The surface this binder covered lay on a flavodoxin-like domain-containing protein, where a methionine-rich helical patch sat beside loops carrying charged side chains and a tryptophan.

The target sequence: MKALVVYSSRTGNTRKIAEAIAAVLPGCELYPVESAPAPEGYDLVAVGYWVDKGMPDAQAKAYLETVRDAKVALFGTLGAWPDSDHARDCIAQGEALVNAPERRNKVLGTYLCQGKVDPKIVAMMQKMASDVHPMTPERKARLEEAAKHPDEADCLRAQEAFKGFAEQVA

The starting minibinder, 66 residues long: SPYEEREAEQEAKVAESESLQAQYKAVLKAYQESGENREQKLARLEELKEQIKVTFDTFWPLFGQQ

Structure prediction before any mutation:
């Protein structure tokens, strides 16, 4: 099996997950999206993104739009709770980018986990919060939990998921 | 760079919020210091409060749930 792992990462969250996945795919090739080869000729194409505006980030989206005739697995990081409606919507949006019938892809699945929200974004939200419209306790708790991720358990779960996807390709 | 355009959009939203918050404080101060145009000042405070809320609620889904 010839595997390609491509990741788009702004602050390192998605890169950490990509590295964990590559470690359990024998002989796979690992690239940041900026220097990734074309997806043709691989038995498994794994693409990692961070969630931006409810979607895969722009660079990951552009790469996903080039994928055809492939068995595709997705992974990614987001600040939201991974079992939330938002996370499910993000998964659906990402898979829709590659699942058009004319692409002839087979989407194996998606693994998402939390990742630390960029401290610049958190600082901006704090400046925009006020006595008139304060940060809610739920939002603070979500940001605090996200800041602990991706952790080792997230990496192990990503590895388990991608071992399963690799078995589907064999 | 898509990141430069994105950062500019984020900074513009923060600047808009900071301007609205400063306007709110100024109108609130004027309301507390004088009885003139009380109803107009109260209406303006409610308008600014709503605009501050919308700015934050628009920013959060776009950039805060990465």
């Amino acid at each position: 099996m010839k595997a390609l792992v491509v990741y788009s990462s702004r602050t390192g969250n998605t890169r950490k997950i990509a590295e964990a996945i590559a470690a359990v795919l024998p002989g796979c090739e690992l690239y940041p999206v900026e220097s990734a080869p074309a997806p043709e000729g691989y038995d498994l194409v794994a693409v990692g993104y961070w969630v931006d505006k409810g979607m895969p980030d722009a660079q990951a989206k552009a790469y996903l739009e080039t994928v055809r005739d492939a068995k595709v697995a997705l992974f990614g990081t987001l600040g939201a709770w991974p079992d939330s409606d938002h996370a499910r919507d993000c998964i659906a949006q990402g898979e829709a980018l590659v699942n058009a019938p004319e692409r002839r892809n087979k989407v194996l699945g998606t693994y998402l986990c939390q990742g630390k929200v960029d401290p610049k974004i958190v600082a901006m939200m704090q400046k925009m919060a006020s006595d008139v419209h304060p940060m809610t306790p739920e939002r603070k708790a979500r940001l605090e939990e996200a800041a602990k991720h991706p952790d080792e358990a997230d990496c192990l779960r990503a590895q388990e998921a991608f071992k399963g996807f690799a078995e589907q390709v064999a | 760079s898509p990141y430069e355009e994105r950062e500019a959009e984020q900074e513009a939203k923060v600047a808009e919020s900071e301007s609205l918050q400063a306007q709110y404080k100024a109108v609130l101060k004027a309301y507390q210091e004088s009885g003139e145009n009380r109803e107009q000042k109260l209406a303006r405070l409610e308008e600014l409060k709503e605009q501050i809320k919308v700015t934050f609620d628009t920013f959060w889904p776009l950039f805060g749930q990465q």

Every structure and every change in binding here was computed, and none was measured in a laboratory.

The binder's first helix ran from the target's Arg10 and Trp50 past Met124 and Met128. Its second helix set Phe56, Phe59 and Trp60 around the target's Met125, then ended in a short tail. Each trial edited the best design so far, which I'll call the template.

Trial 1 was Q10I+E18W. In the first helix, Gln10 had rested against the target's Ile121 and Met124, while Glu18 grazed its Lys127. Predicted binding was weaker. Ile10 kept the same partners, and Trp18 hydrogen-bonded to the Lys127 backbone, but the binder's Gln21 lost its own bond there. The tryptophan may have displaced a useful contact.

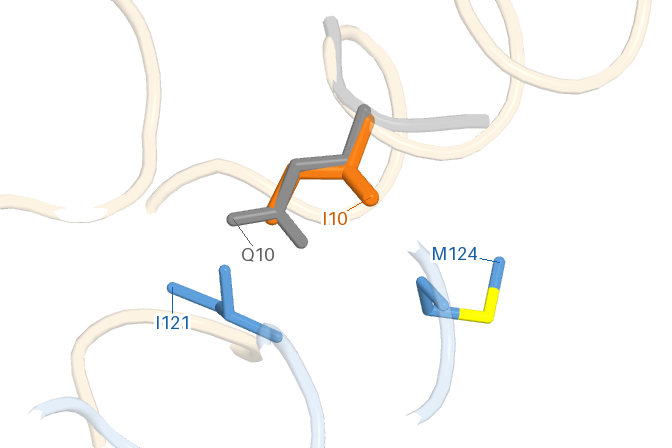
Q10I beside target Ile121 and Met124, with the old binder laid onto the new pose, the old side chain gray, the new one orange and target residues blue. Dashes in these pictures mark polar contacts in a single prediction; the text goes by what most predictions agree on, which may be fewer bonds.

Trial 2 combined R6D+V14M+S17N. Arg6 had touched the target's Trp50 and formed a salt bridge with its Asp52, while Val14 and Ser17 shared target Met128. The variant scored below the template. Asp6 paired with the target's Lys53 but sat near the like-charged Asp52, and Met14 lost Met128, which Asn17 retained. Poorer packing was one possible cause.

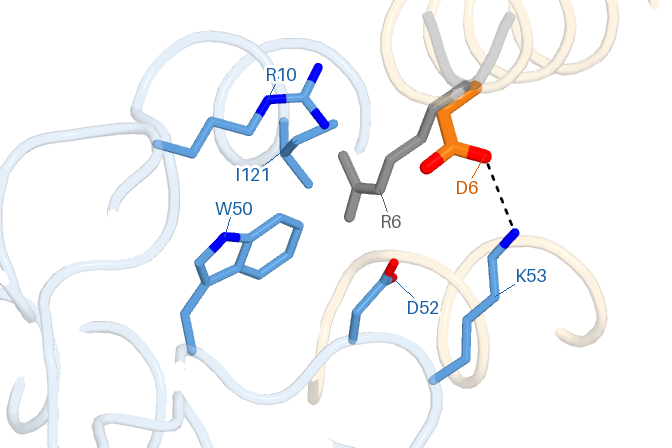
R6D among target Arg10, Trp50, Asp52 and Lys53.

Trial 3 was S17H+G64A+Q66R. Ser17 had contacted the target's Met128; in the tail, Gly64 had brushed target Val117 and Ile121, and Gln66 had leaned on target Trp50. Predicted binding was far weaker. No reliable pose emerged, so contacts could not explain it, although three larger side chains might have caused crowding.

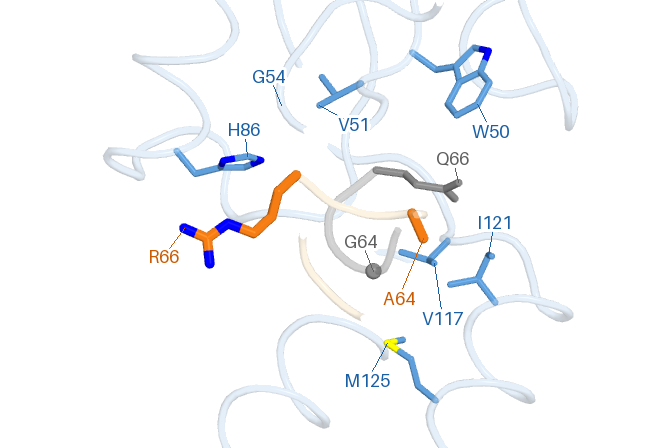
Q66R and G64A near target Trp50, Val117 and Ile121, with the variant laid onto the earlier pose.

In trial 4 came Y3E+R6D+Q21R. Tyr3 had lain against the target's Arg10 and Trp50 and bonded to its Gln59; Arg6 had paired with target Asp52, and Gln21 with the target's Lys127 backbone. These edits were expected to hurt. Arg21 preserved the backbone bond and Asp6 again found target Lys53, but Glu3 only skimmed Arg10, whose salt bridge to the binder's Glu7 disappeared. Losing the aromatic ring plausibly loosened this end.

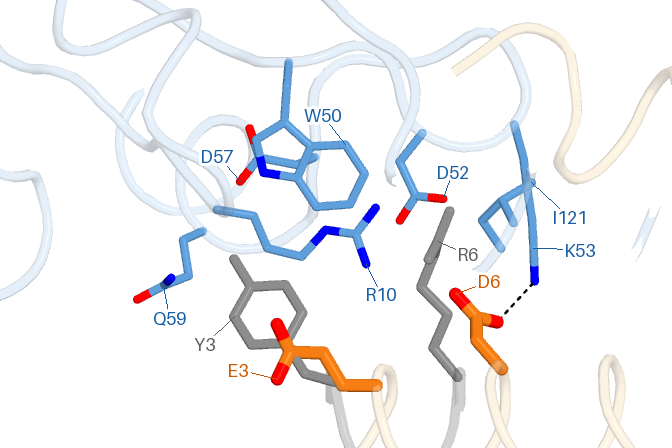
R6D and Y3E with target Arg10, Trp50, Asp52, Lys53 and Gln59.

Trial 5 made E11D+K49R+L62E. Glu11 had lightly touched target Met124, Lys49 had rested on target Val132, and Leu62 had shared a backbone hydrogen bond with target Lys53. The combination was predicted to destabilize the complex. The binder shifted, with Asp11 reaching the target's Lys120, Glu62 meeting its His86 and Arg142, and Arg49 staying on Val132. The new contacts apparently failed to repay packing lost along the first helix.

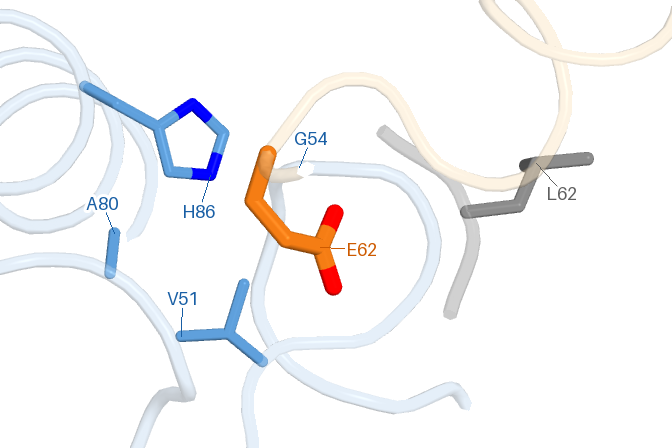
L62E near target Val51, Gly54, Ala80 and His86, with the old binder laid onto the new pose.

Trial 6 was R6D+K13F. Arg6 had paired with the target's Asp52 while lying near its positive Arg10, and Lys13 had just reached target Met128. Predicted binding was stronger, and this became the template. Asp6 traded those charged neighbours for attraction to target Lys53 and repulsion from Asp52. Phe13 still only grazed Met128, while the binder's Ile52 settled onto target Val132. A nonpolar ring may have suited the methionine patch better than lysine, but neither edit was tested alone.

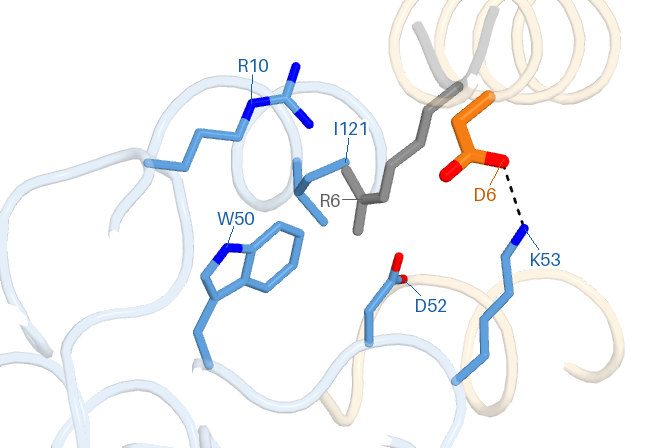
R6D beside target Arg10, Trp50, Asp52 and Lys53.

Trial 7 brought Q10V+W60E. Gln10 had contacted the target's Ile121 and Met124, and Trp60 had spread across its Met125, Arg139 and Leu143. The variant scored far below the template. Glu60 formed salt bridges with target Arg139 and Arg142, yet the pose moved, the Leu143 contact went, and both Val10 and the binder's Phe59 lost Met124. Charge pairing seemed a poor substitute for broad nonpolar contact.

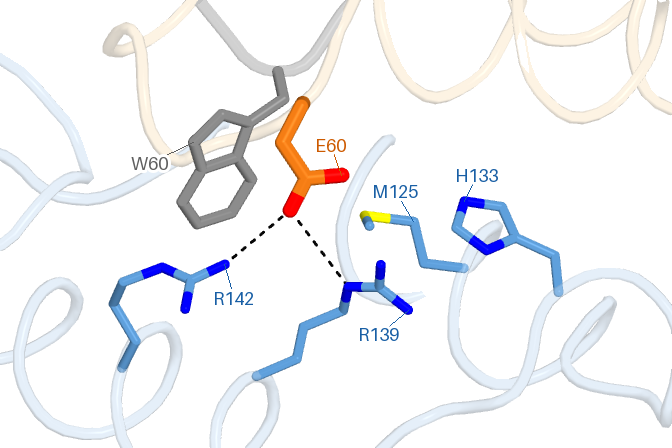
W60E with target Met125, Arg139 and Arg142, the old binder laid onto the new pose.

Trial 8 was Y3E+K49A+Q66R. Tyr3 had covered the target's Arg10 and Trp50, Lys49 had touched its Val132, and Gln66 had bonded to its Gly79, backbone to backbone. The set was expected to hurt. Arg66 kept that bond and paired with target Asp52, but approached the positive Arg10. Glu3 lost Trp50 and Ala49 hardly reached Val132, so lost packing probably outweighed the gains.

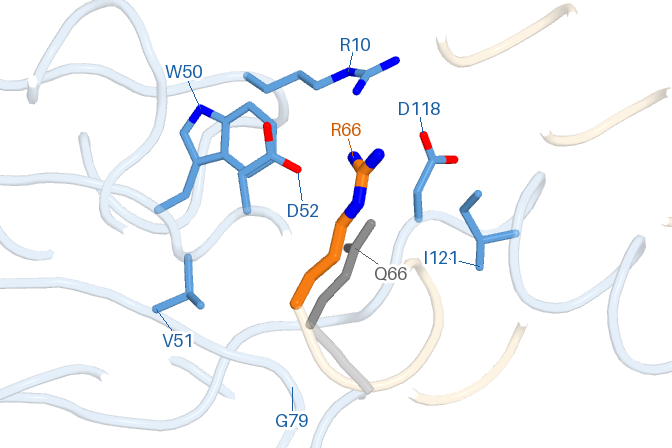
Q66R among target Arg10, Trp50, Asp52 and Gly79.

For trial 9, the edits were D6R+F13Y+Q65N. Asp6 had paired with target Lys53, Phe13 had skimmed target Met128, and Gln65 had rested on target His86. Predicted binding was about the same, so the template stayed. Arg6 recovered the target's Trp50 and Asp52, Tyr13 pressed against Met128, and Asn65 bonded to His86 and target Arg142. With a ring at position 13, aspartate at position 6 appeared dispensable.

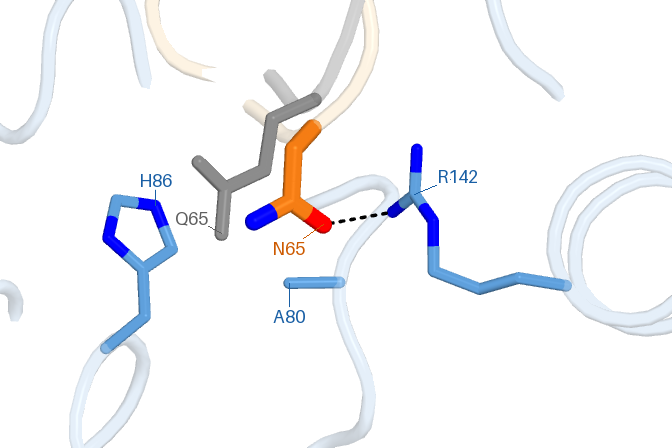
Q65N beside target Ala80, His86 and Arg142.

Trial 10 paired Y3W+Q65S. Tyr3 had lain on the target's Arg10 and Trp50, and Gln65 on its His86. The variant scored about level with the template and was not kept. Trp3 retained only Arg10, while Ser65 bonded to the target's Ala80 backbone and Arg142. Gains in the tail may have balanced losses in the first helix.

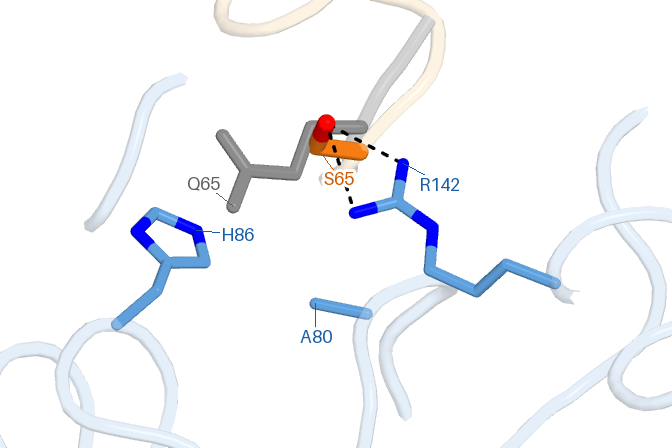
Q65S beside target Ala80, His86 and Arg142.

Trial 11 was Q10P+Q65N. Gln10 had touched the target's Ile121 and Met124, and Gln65 its His86. The pair was expected neither to help nor to hurt, leaving the template in place. Proline usually strains a helix, yet Pro10 held both partners, although the binder's Tyr3 came away from target Arg10 and Trp50. Asn65 bonded to target Gly79 and Arg142, perhaps compensating.

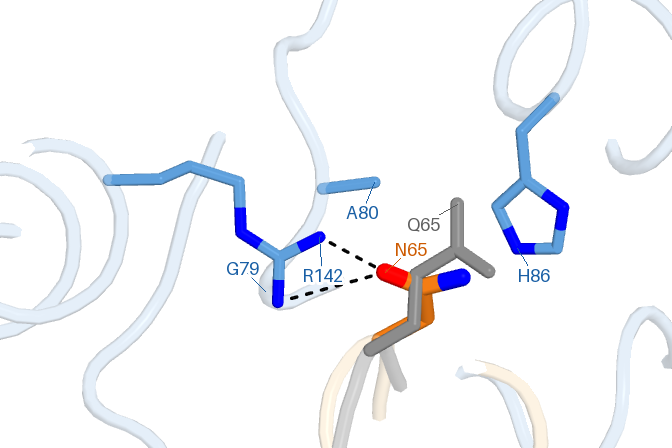
Q65N with target Gly79, Ala80, His86 and Arg142.

Trial 12 placed K49W+I52W+W60Q in the second helix. Lys49 and Ile52 had shared the target's Val132, and Trp60 had covered its Met125, Arg139 and Leu143. This was predicted to destabilize the complex severely. The binder could not be placed with confidence, leaving no contacts to interpret. Removing Trp60 was a suspect, as in trial 7, but so was crowding around Val132.

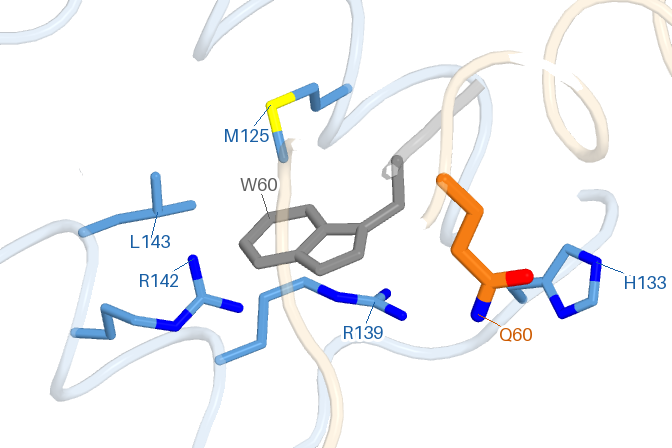
W60Q with target Met125, Arg139, Arg142 and Leu143.

Trial 13 was D6N+F56D. Asp6 had paired with target Lys53, and Phe56 had nestled among the target's Met125, Met128, Ala129, His133, Met135 and Arg139. Predicted binding hardly changed, and the template stood. Asn6 bonded to target Asp52, while Asp56 bonded to His133 and formed a salt bridge with Arg139. Those polar partners, with the binder's Trp60 taking up Met135, may have made up for the missing ring.

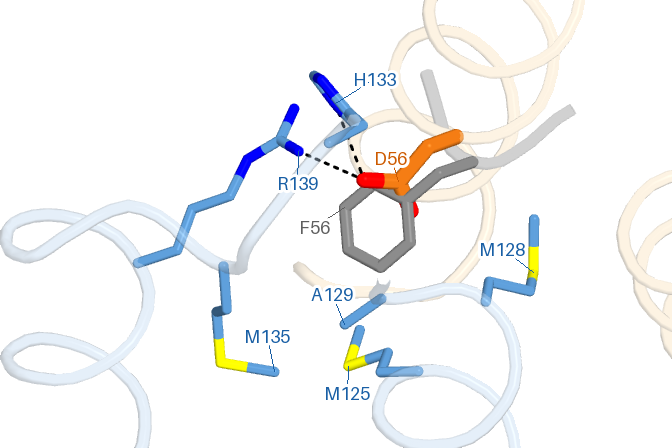
F56D among target Met125, Met128, His133, Met135 and Arg139.

Trial 14 combined Q32E+E46A+Q65G. Gln32 and Glu46, one in each helix, had made no lasting target contact, and Gln65 had leaned on target His86. The variant scored above the template and replaced it. The Gly65 backbone bonded to the target's Gly79, Ala80 and Arg142, and neighbouring Gln66 gained bonds to the backbone of target Lys53 and Gly54. Glycine's flexibility probably let the tail fit closer, though the other edits could have contributed.

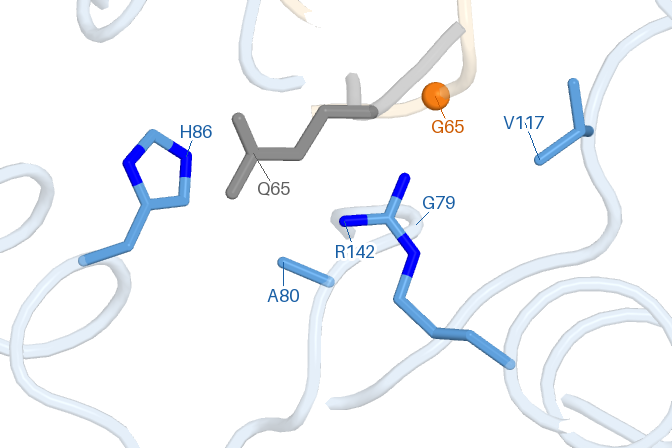
Q65G with target Gly79, Ala80, His86 and Arg142.

Trial 15 was Y3E+A8K. Tyr3 had contacted the target's Arg10 and Trp50, whereas Ala8 had no consistent partner. Predicted binding was weaker. Lys8 found no partner either. Glu3 formed a salt bridge with Arg10, but the binder's Glu7 lost its own, so the variant seemingly swapped one bridge for another while giving up Trp50.

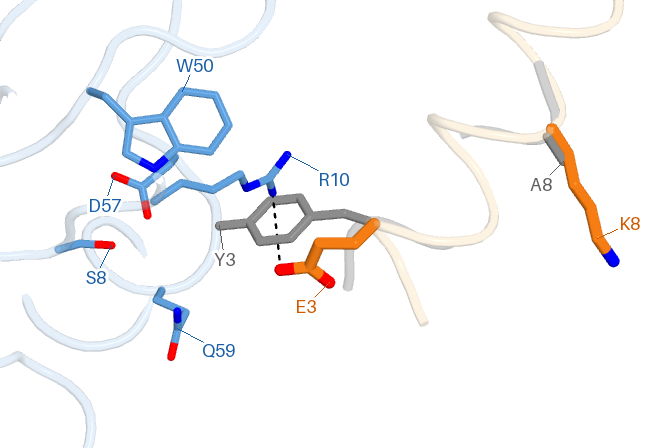
Y3E and A8K with target Arg10, Trp50 and Gln59.

Trial 16 made Q21M+F63I. Gln21 had bonded to the target's Lys127 backbone and touched its Ser130, while Phe63, ending the second helix, had lain against target Lys53 and Ile121. The edits were expected to hurt greatly. The pose was too uncertain to show why. Methionine's side chain could not donate that hydrogen bond, and isoleucine offered less reach than phenylalanine, so either might have mattered.

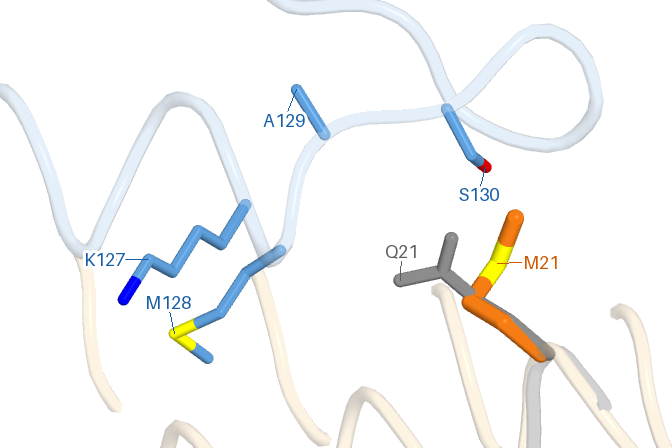
Q21M near target Lys127, Met128 and Ser130, with the variant laid onto the earlier pose.

Trial 17 was Y31L+K49A+I52L. Tyr31 had no persistent target contact, Lys49 had rested on target Val132, and Ile52 had brushed that same loop. The variant scored far below the template. Leu31 stayed off the interface, Ala49 and Leu52 scarcely reached Val132, and the binder's Phe56 and Phe59 lost some packing. The edits may have disturbed how the helices supported those rings.

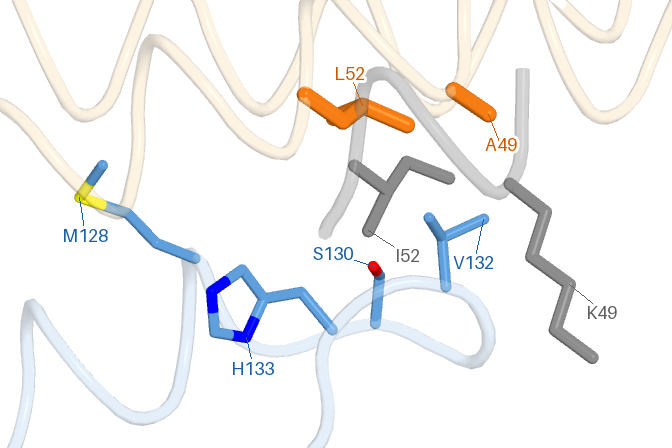
I52L and K49A near target Met128, Ser130, Val132 and His133.

The best design was therefore the one from trial 14, carrying R6D+K13F+Q32E+E46A+Q65G. Its interface was confidently modelled, and its predicted binding was far stronger than the starting design's.

The final sequence: SPYEEDEAEQEAFVAESESLQAQYKAVLKAYEESGENREQKLARLAELKEQIKVTFDTFWPLFGGQ

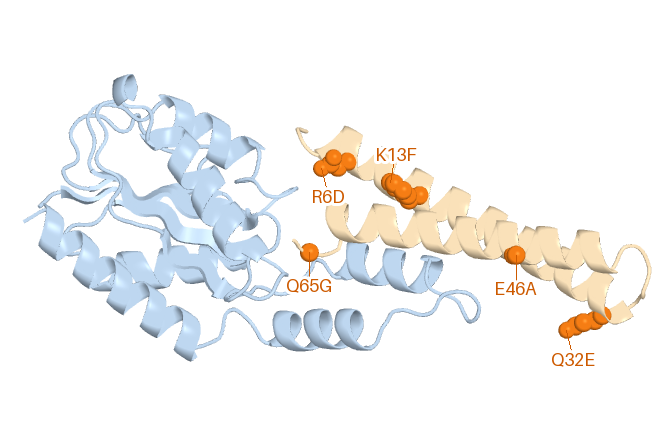
The final complex, with the target pale blue, the binder pale orange and side chains that differ from the start as orange spheres.

So what did this target want? The predictions favored aromatic side chains over its methionine patch, supplied by the binder's Phe56, Phe59 and Trp60, with Phe13 and Phe63 nearby. Position 56 also tolerated aspartate in one combination. They favored a ring at binder position 3 beside target Arg10, a hydrogen-bond donor like Gln21 for the target's Lys127 backbone, and a long side chain like Lys49 against its Val132. In the tail, they favored backbone pairing with target Gly79 and Ala80, as seen with Gly65, while binder position 6 accepted either charge.

The predictions argued against glutamate at binder position 3, alanine at 49, arginine at 66, larger residues at 17, and replacing Trp60 or Phe63, although each was tried only alongside other edits. Above all, they favored keeping the existing packing, whose loss a new salt bridge seldom repaid.